Scientist: The target is the bacterial 3-hydroxyacyl-ACP dehydratase FabZ: MDSFSLDCRELQAYQPNRYPFLMIDHVDEVAPGQFARGYKNLTLNEWYFPVHFPDGPNMPGALQLEALAQMLTVAITTLPGLKGKVTHALQHTVRFRREVVPGEKFEILAEVLSWKRGICKGKGTATVNGEIACEADMMITIPEILEQYLPRAKG

The starting design is a 77-residue minibinder: HVEREFSDDRVDVGLFEAIVAAMGEPYRLRIKEKDGEITIRIVPDWLYEALEILAEKNGVELDDNPAELLEKYLEEN

Structure prediction before any mutation:
């Protein structure tokens, strides 16, 4: 499949996250089932900077990781038949390498390592000014698909 | 139910819990930190029952590595 881009309005057709939890401003390139890359511009107006923290505003690590997971979701939900499907995190392992602050561009790359039976394994890297801010190994699922493969307990 | 082991203040556990809670269904959340690496595991209740079956068949404790157990099952089946 050919790659394409998504602006923030188009992005909302492919995944259900919305303000204040949509952590992607633009998808520069998505190759469905392979990778997606894009960014989130960080301004002083982001809802978390006033409270995290007043003396030293920085992007919470939880939201950095969420941005990586959302980009991985885009790489999956752009596959045929998956548009707009809900994804659910199962397991992430993350390292944080530098602080991310207001005024910076948070650049995100998510790569699909496997997609099988409703489970995606991928890796994510976020950079700021060419420096790694965080990196993660991620496992997400589309529950609607995964449950078809699970053993039944009762009934 | 939430289990916590962490030392990195850049991980706001409360914020992460709020994000996961907004998903609107019951879950089990486990966060661990080791050597600067943070592992976050989320198992919704609907999945937990199936994972208990798989753990019994494989002779392992479910709490150890639920995502790896699921992965092995799907690779083999």
């Amino acid at each position: 499949m050919d790659s394409f881009s998504l602006d923030c309005r188009e992005l909302q057709a492919y995944q259900p996250n919305r303000y204040p939890f949509l952590m992607i401003d633009h998808v520069d390139e998505v190759a469905p089932g392979q990778f997606a890359r894009g960014y989130k511009n960080l301004t002083l107006n982001e809802w978390y900077f006033p409270v995290h923290f007043p003396d030293g505003p920085n992007m919470p690590g939880a939201l950095q990781l969420e941005a990586l997971a959302q980009m991985l979701t885009v790489a999956i939900t752009t596959l045929p038949g998956l548009k707009g499907k809900v994804t659910h995190a199962l397991q992430h392992t993350v390292r944080f390498r530098r602080e991310v602050v207001p005024g910076e561009k948070f650049e995100i790359l998510a790569e699909v390592l496997s997609w099988k039976r409703g489970i995606c394994k991928g890796k994510g890297t976020a950079t700021v000014n060419g420096e790694i801010a965080c990196e993660a190994d991620m496992m997400i699922t589309i529950p609607e698909i995964l449950e078809q493969y699970l053993p039944r307990a009762k009934g | 139910h939430v289990e916590r082991e962490f030392s990195d203040d850049r991980v706001d556990v409360g914020l992460f819990e709020a994000i996961v809670a907004a998903m609107g269904e019951p879950y089990r959340l486990r966060i661990k930190e080791k050597d600067g690496e943070i592992t976050i595991r989320i198992v919704p209740d609907w999945l937990y029952e199936a994972l208990e079956i798989l753990a019994e068949k494989n002779g392992v404790e479910l709490d150890d590595n639920p995502a790896e157990l699921l992965e092995k099952y799907l690779e083999e089946n």

Where do the two meet?

Colleague: The structures and outcomes are all computed rather than measured, and each effect reflects how a predicted interface is rated. The binder's second strand pairs with a target strand, with backbone hydrogen bonds from I38, I40 and I42 to the target's V94, H92 and L90. On one side, a binder loop and the first helix meet target F96, P60, A62 and F21. On the other, the second and third helices cover target L146, L150 and P151.

Scientist: What does I19Y do in the binder's first helix?

Colleague: It is computed to be neutral. Isoleucine rests against target F21, and tyrosine keeps that contact while adding a hydrogen bond to target E66. The extra bond brings no clear benefit, so the starting design remains the incumbent, the best so far.

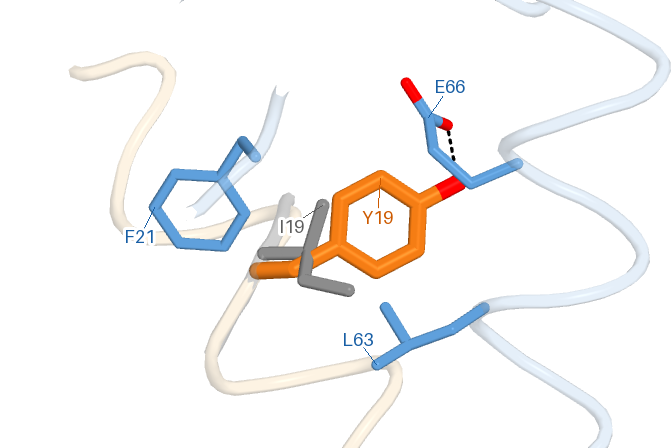
I19Y near target F21, L63 and E66, with the old side chain gray, the new one orange and target residues blue. Dashes in these pictures mark polar contacts in a single prediction; the text follows the consensus of the predictions, so the two can differ.

Scientist: And I38L, in the second strand?

Colleague: This replacement is also computed to be neutral, and is not kept. The side chain trades contact with target F96 for contact with V94, while the backbone bond to V94 persists. One hydrophobic contact may simply compensate for the other.

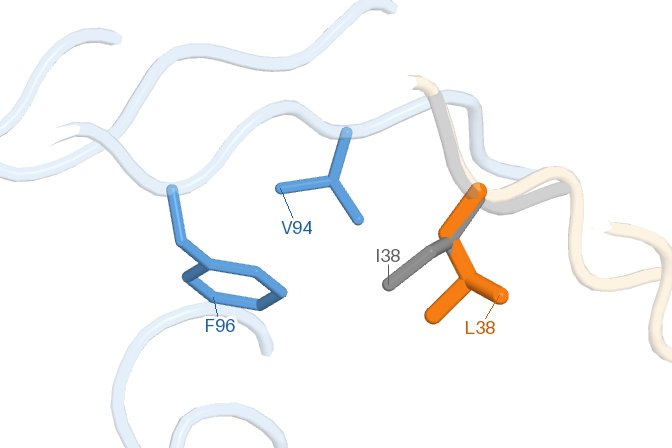
I38L beside target V94 and F96.

Scientist: What about W46K with L47I, in the second helix?

Colleague: The pair is computed to be unfavorable, so the incumbent stays. Tryptophan lies against target P143 and L150, whereas lysine finds no lasting partner. Binder position 47 touches L150 either way. A flexible, charged side chain is plausibly a poor substitute for a broad ring on this nonpolar patch, though neither replacement is tested alone.

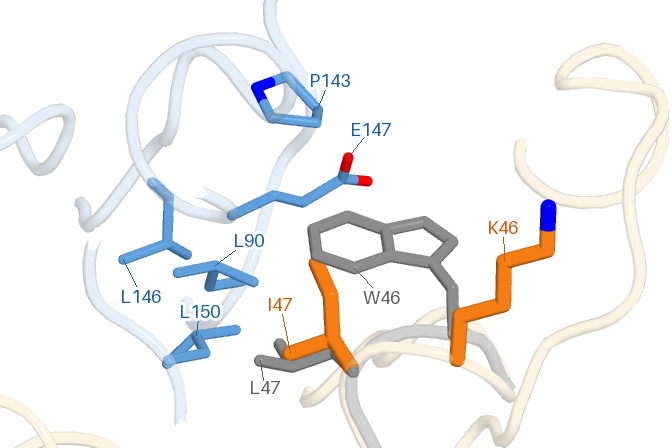
W46K and L47I with target L90, P143, L146, E147 and L150.

Scientist: How does R41D fare in the second strand?

Colleague: The computed effect is neutral, and arginine stays. Both side chains touch and hydrogen-bond to target Q91, and binder N65 gains a bond to it too. Glutamine's amide can donate or accept hydrogen bonds, which may be why either charge is tolerated.

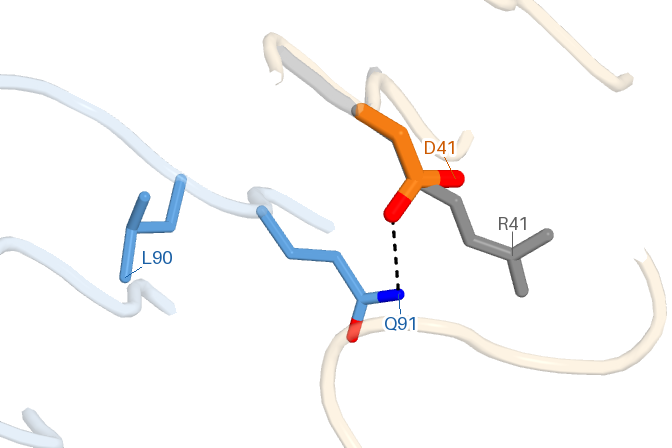
R41D next to target L90 and Q91.

Scientist: Further along that strand, what of I42T with P44D?

Colleague: Together they are computed to be neutral. Threonine retains the backbone bond to target L90 and touches A89 and L90. Aspartate sits against target H88, as proline does, and adds a hydrogen bond. Binder W46 and L70 gain contacts, but binder M23 loses H88. These changes may offset each other, and neither replacement is kept.

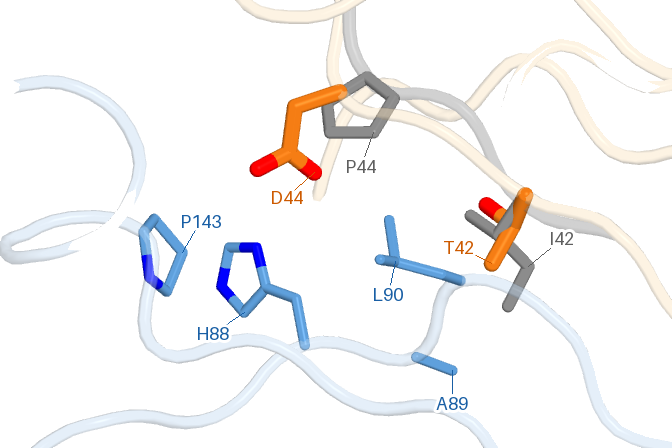
I42T and P44D among target H88, A89, L90 and P143.

Scientist: Suppose I40V in the strand comes with E49K in the second helix?

Colleague: That variant is computed to be neutral, leaving the incumbent in place. Valine preserves the backbone bond to target H92. Binder E49 only grazes target A153 and K154, and lysine makes no persistent contact, so there is probably little to lose there.

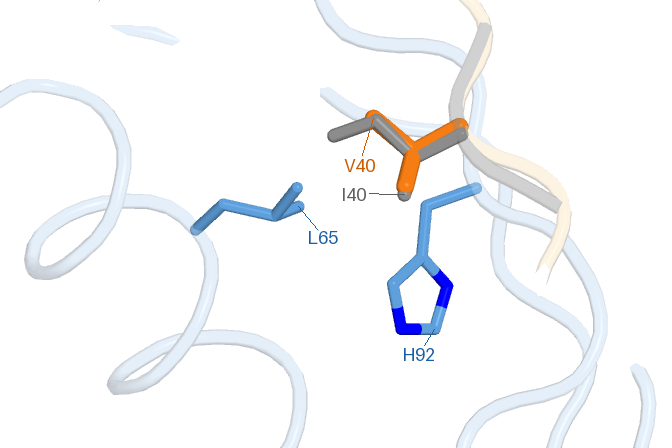
I40V near target L65 and H92.

Scientist: What happens with R10D in the loop before the first helix, plus E37K in the second strand?

Colleague: These charge reversals are computed to be neutral, and are not carried forward. Aspartate gives up arginine's packing against target F96 and its hydrogen bond to that residue's backbone. Lysine still touches target T93 and R95, but replaces the salt bridge to R95 with neighboring positive charges. The contacts don't explain why this is tolerated.

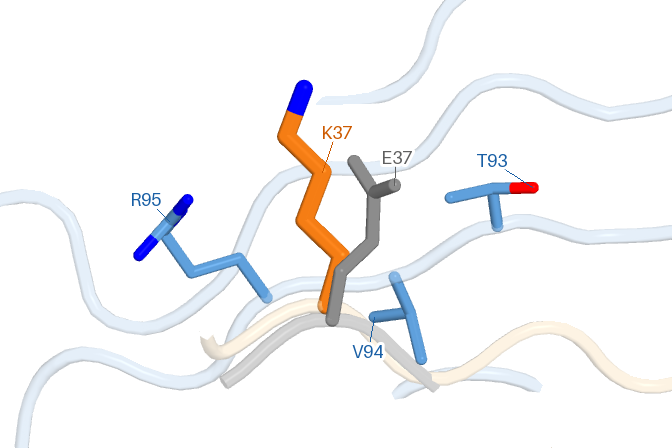
E37K alongside target T93, V94 and R95.

Scientist: And D12E, in the same loop?

Colleague: It too is computed to be neutral. Aspartate only brushes target H52 and A62, while the longer glutamate reaches H52 with a hydrogen bond. Such a bond competes with water, which may limit its worth. Aspartate stays.

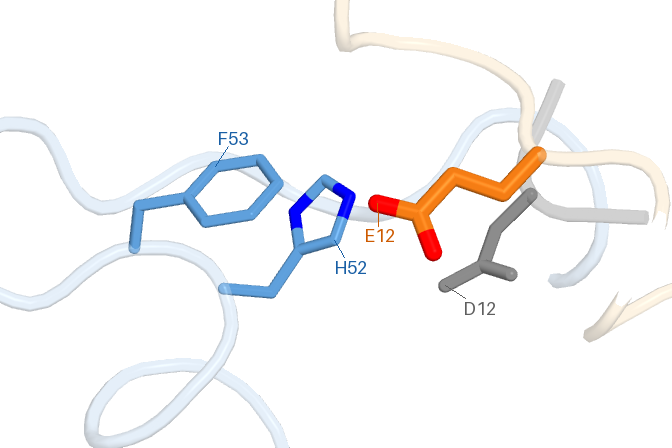
D12E beside target H52 and F53.

Scientist: How about H1S, at the binder's N terminus, with I40V?

Colleague: The combination is computed to be neutral, so the incumbent holds. Neither histidine nor serine settles against the target, and valine again maintains the backbone bond to target H92. Isoleucine and valine are both beta-branched and suit strands, which fits their apparent interchangeability.

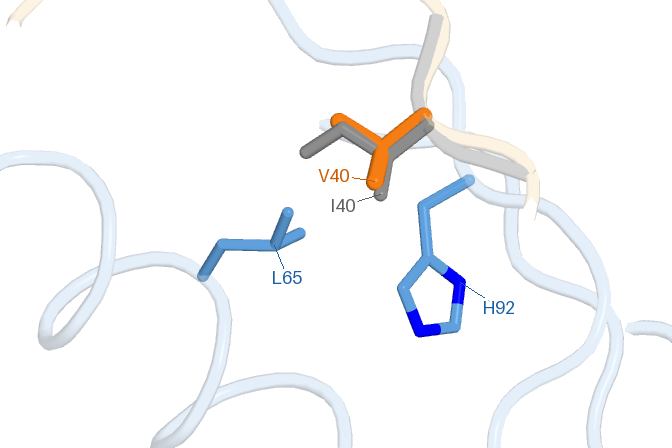
I40V with target L65 and H92.

Scientist: What does A22Q do in the first helix?

Colleague: It is computed to be favorable, and this variant becomes the incumbent. Alanine has no stable contact with the target, but glutamine extends to lie against target F21. Binder I19, a helical turn away, also picks up target E66. The likely advantage is reach, since even a polar side chain can lay its methylene groups and flat amide against an aromatic ring.

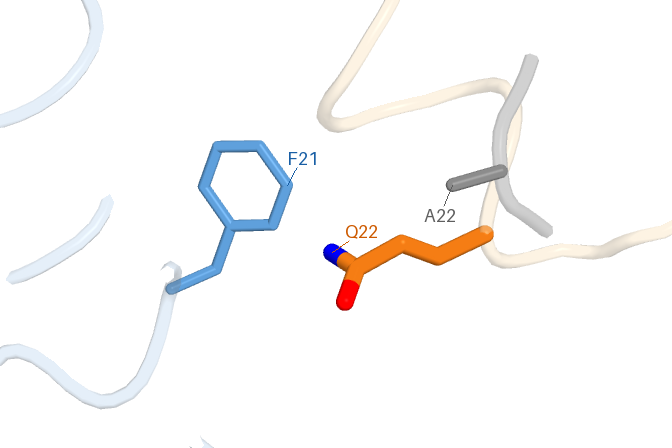
A22Q next to target F21.

Scientist: With Q22 in place, what about I42V in the second strand?

Colleague: The result is computed to be neutral, and isoleucine stays. Valine loses contact with target A89 but holds the backbone bond to L90, while binder L70 gains target I119. As with threonine, the strand pairing seems to matter more than the exact side chain.

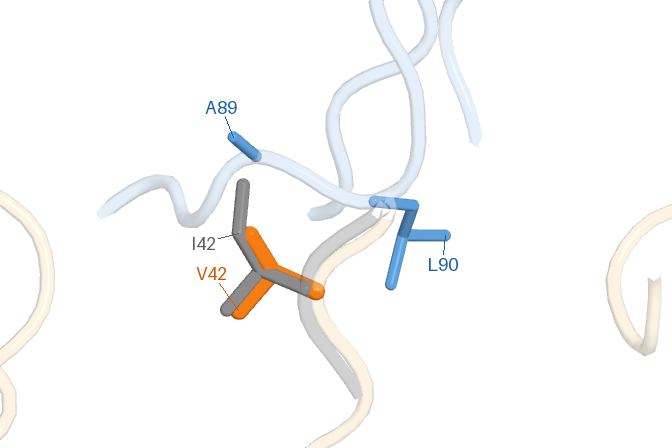
I42V beside target A89 and L90.

Scientist: And R10M in the loop together with I40Y in the strand?

Colleague: They are computed to be neutral, and neither is kept. In the incumbent, R10 touches target F96 and hydrogen-bonds to the backbones of G61 and R98, all of which methionine loses. Tyrosine keeps the backbone bond to target H92 and reaches L65. Binder D9 and V11 gain target H52 and binder D12 gains target P60, while binder I19 loses target A62. The loop's new contacts may make up for the losses.

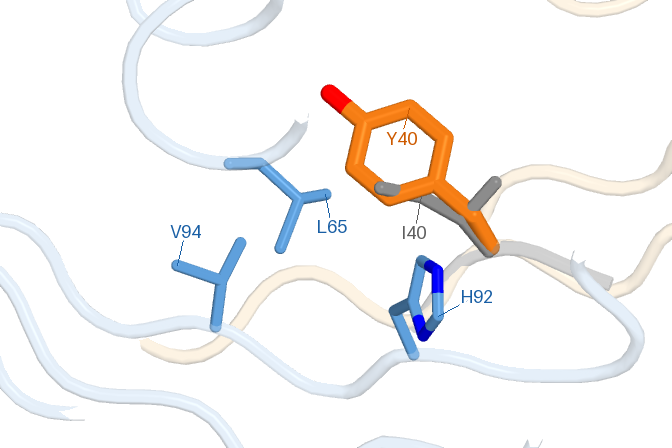
I40Y among target L65, H92 and V94.

Scientist: What of V11F in that loop, paired with I40V?

Colleague: This pair is computed to be favorable, and both replacements join Q22 in the incumbent. Binder V11 touches only target F96. Phenylalanine nestles against G61, A62 and L65 as well, and its backbone hydrogen-bonds to those of G61 and A62. Binder V40 keeps its backbone bond to target H92 and now rests against it. Binder R10 and D12 gain target H52, and binder L15 gains target W47, though binder I38 loses F96.

The ring plausibly fills a hydrophobic recess and steadies the loop. The earlier neutral variants containing I40V point toward F11 as the main contributor, but no variant isolates it.

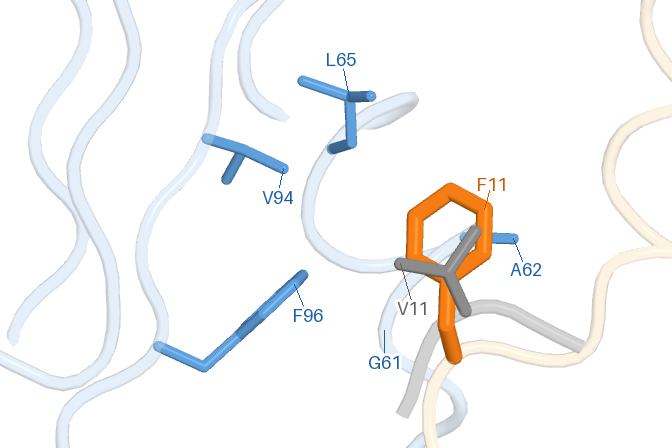
V11F with target G61, A62, L65, V94 and F96.

Scientist: How do I19L in the first helix and N58R in the second compare with that incumbent?

Colleague: Their computed effect is neutral, so it stands. Leucine retains isoleucine's contacts with target F21 and E66 and adds A62 and L63. Binder position 58 has no regular partner either way, and binder A50 loses target P151. As with tyrosine, extra contact at position 19 brings no evident gain.

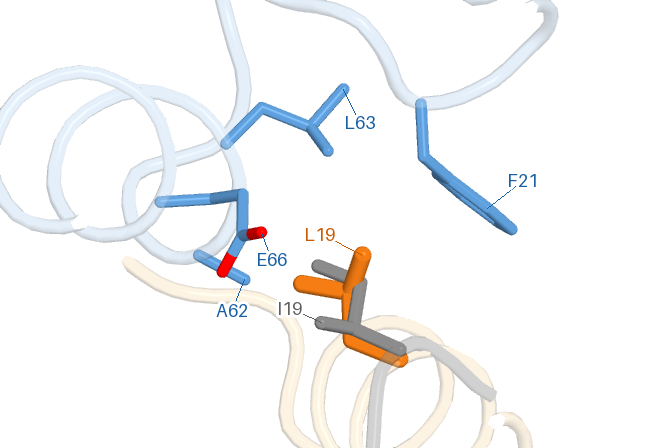
I19L near target F21, A62, L63 and E66.

Scientist: What does the strand replacement E37K do alone?

Colleague: By itself it is computed to be neutral, and glutamate stays. Lysine again lies against target T93 and R95, with like charges in place of the salt bridge, and binder A50 and Y73 lose target P151. Both E37K variants suggest that this salt bridge contributes little.

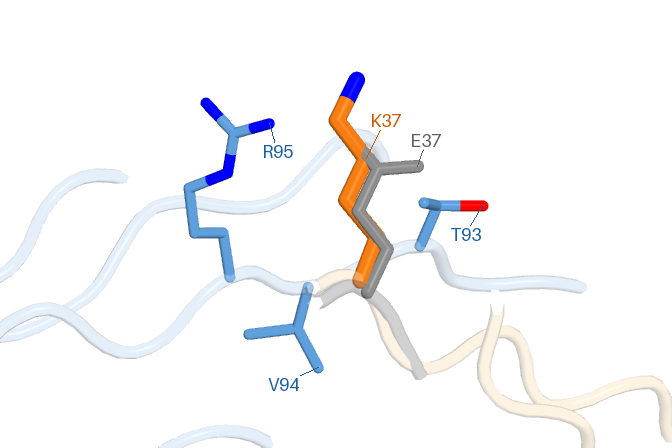
E37K beside target T93, V94 and R95.

Scientist: And L15F in the first helix with L47Y in the second?

Colleague: That variant is computed to be unfavorable and is set aside. Binder L15 touches target F21, W47, P60 and L63, while phenylalanine drops F21 and adds Y48 and H52. At binder position 47, tyrosine keeps target L146 and adds L90 and L150. Meanwhile, binder W46 loses target P143 and binder L70 loses target L146. The larger rings may disturb their neighbors' packing, but their separate effects are unknown.

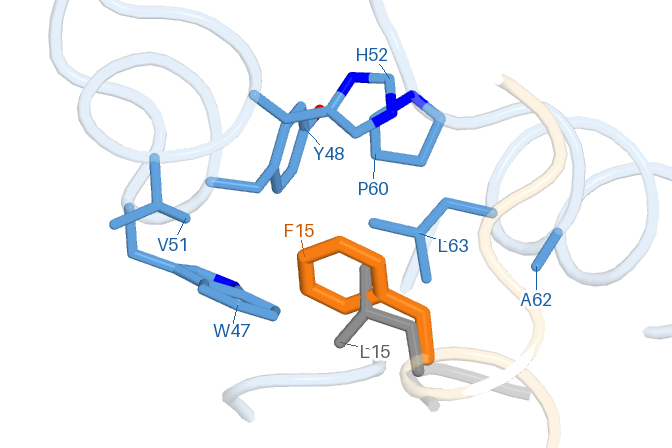
L15F among target W47, Y48, H52, P60 and L63.

Scientist: What about F6E, in a loop near the binder's N terminus?

Colleague: It is computed to be neutral, and the incumbent is unchanged. Phenylalanine leans on target F96 and R98, whereas glutamate has no enduring contact. The contacts leave it unclear why that loss carries no apparent cost.

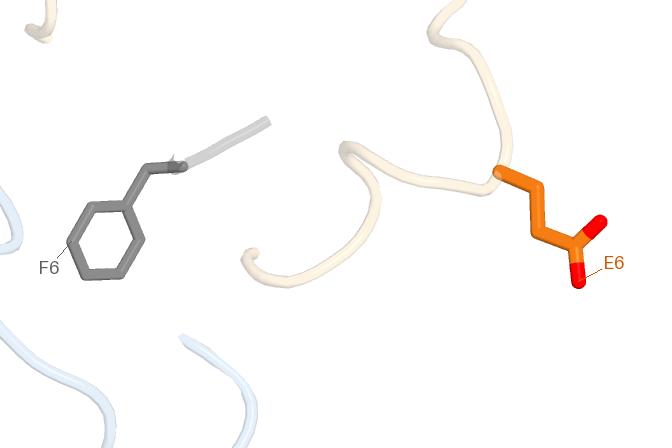
F6E, with the old binder laid onto the new pose and no target residue close enough to be drawn.

Scientist: Which design comes out best overall?

Colleague: The one carrying V11F, A22Q and I40V. It is computed to be far more favorable than the start, and its interface is predicted with confidence. Its sequence is: HVEREFSDDRFDVGLFEAIVAQMGEPYRLRIKEKDGEITVRIVPDWLYEALEILAEKNGVELDDNPAELLEKYLEEN

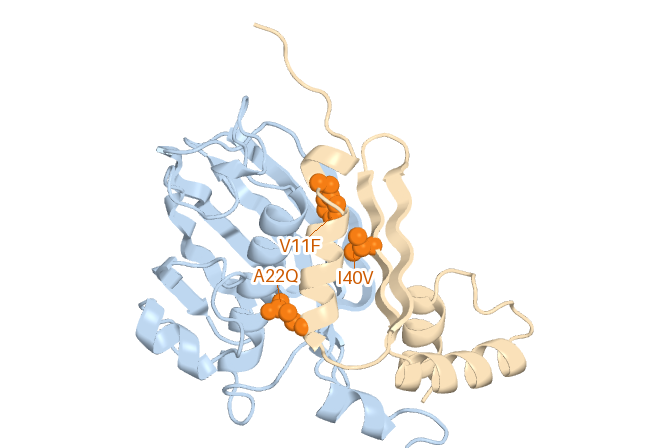
The whole final complex, with the target pale blue, the binder pale orange and the side chains that differ from the start as orange spheres.

Scientist: So what does this target want from a binder?

Colleague: The predictions favor a paired strand with mostly hydrophobic packing on both sides. Binder positions 38, 40 and 42 supply backbone bonds to target V94, H92 and L90, and tolerate some variety in their side chains.

On one side, the favored design has an aromatic ring at binder position 11 against target G61, A62, L65 and F96, accompanied by valine at binder position 40. It also has a side chain at 22 long enough to reach target F21, as glutamine is, with leucine at 15 and a sizable hydrophobic residue at 19. On the other side, the predictions favor retaining binder W46 and L47 against target P143 and L146.

They disfavor lysine at 46 combined with isoleucine at 47, and aromatic rings at 15 and 47 together. Charge reversals at 37 and 41 make little predicted difference, as do added hydrogen bonds from 12 and 19. New contacts appear most useful when they extend the packing around target F21 and F96 while leaving the helices' existing fit intact.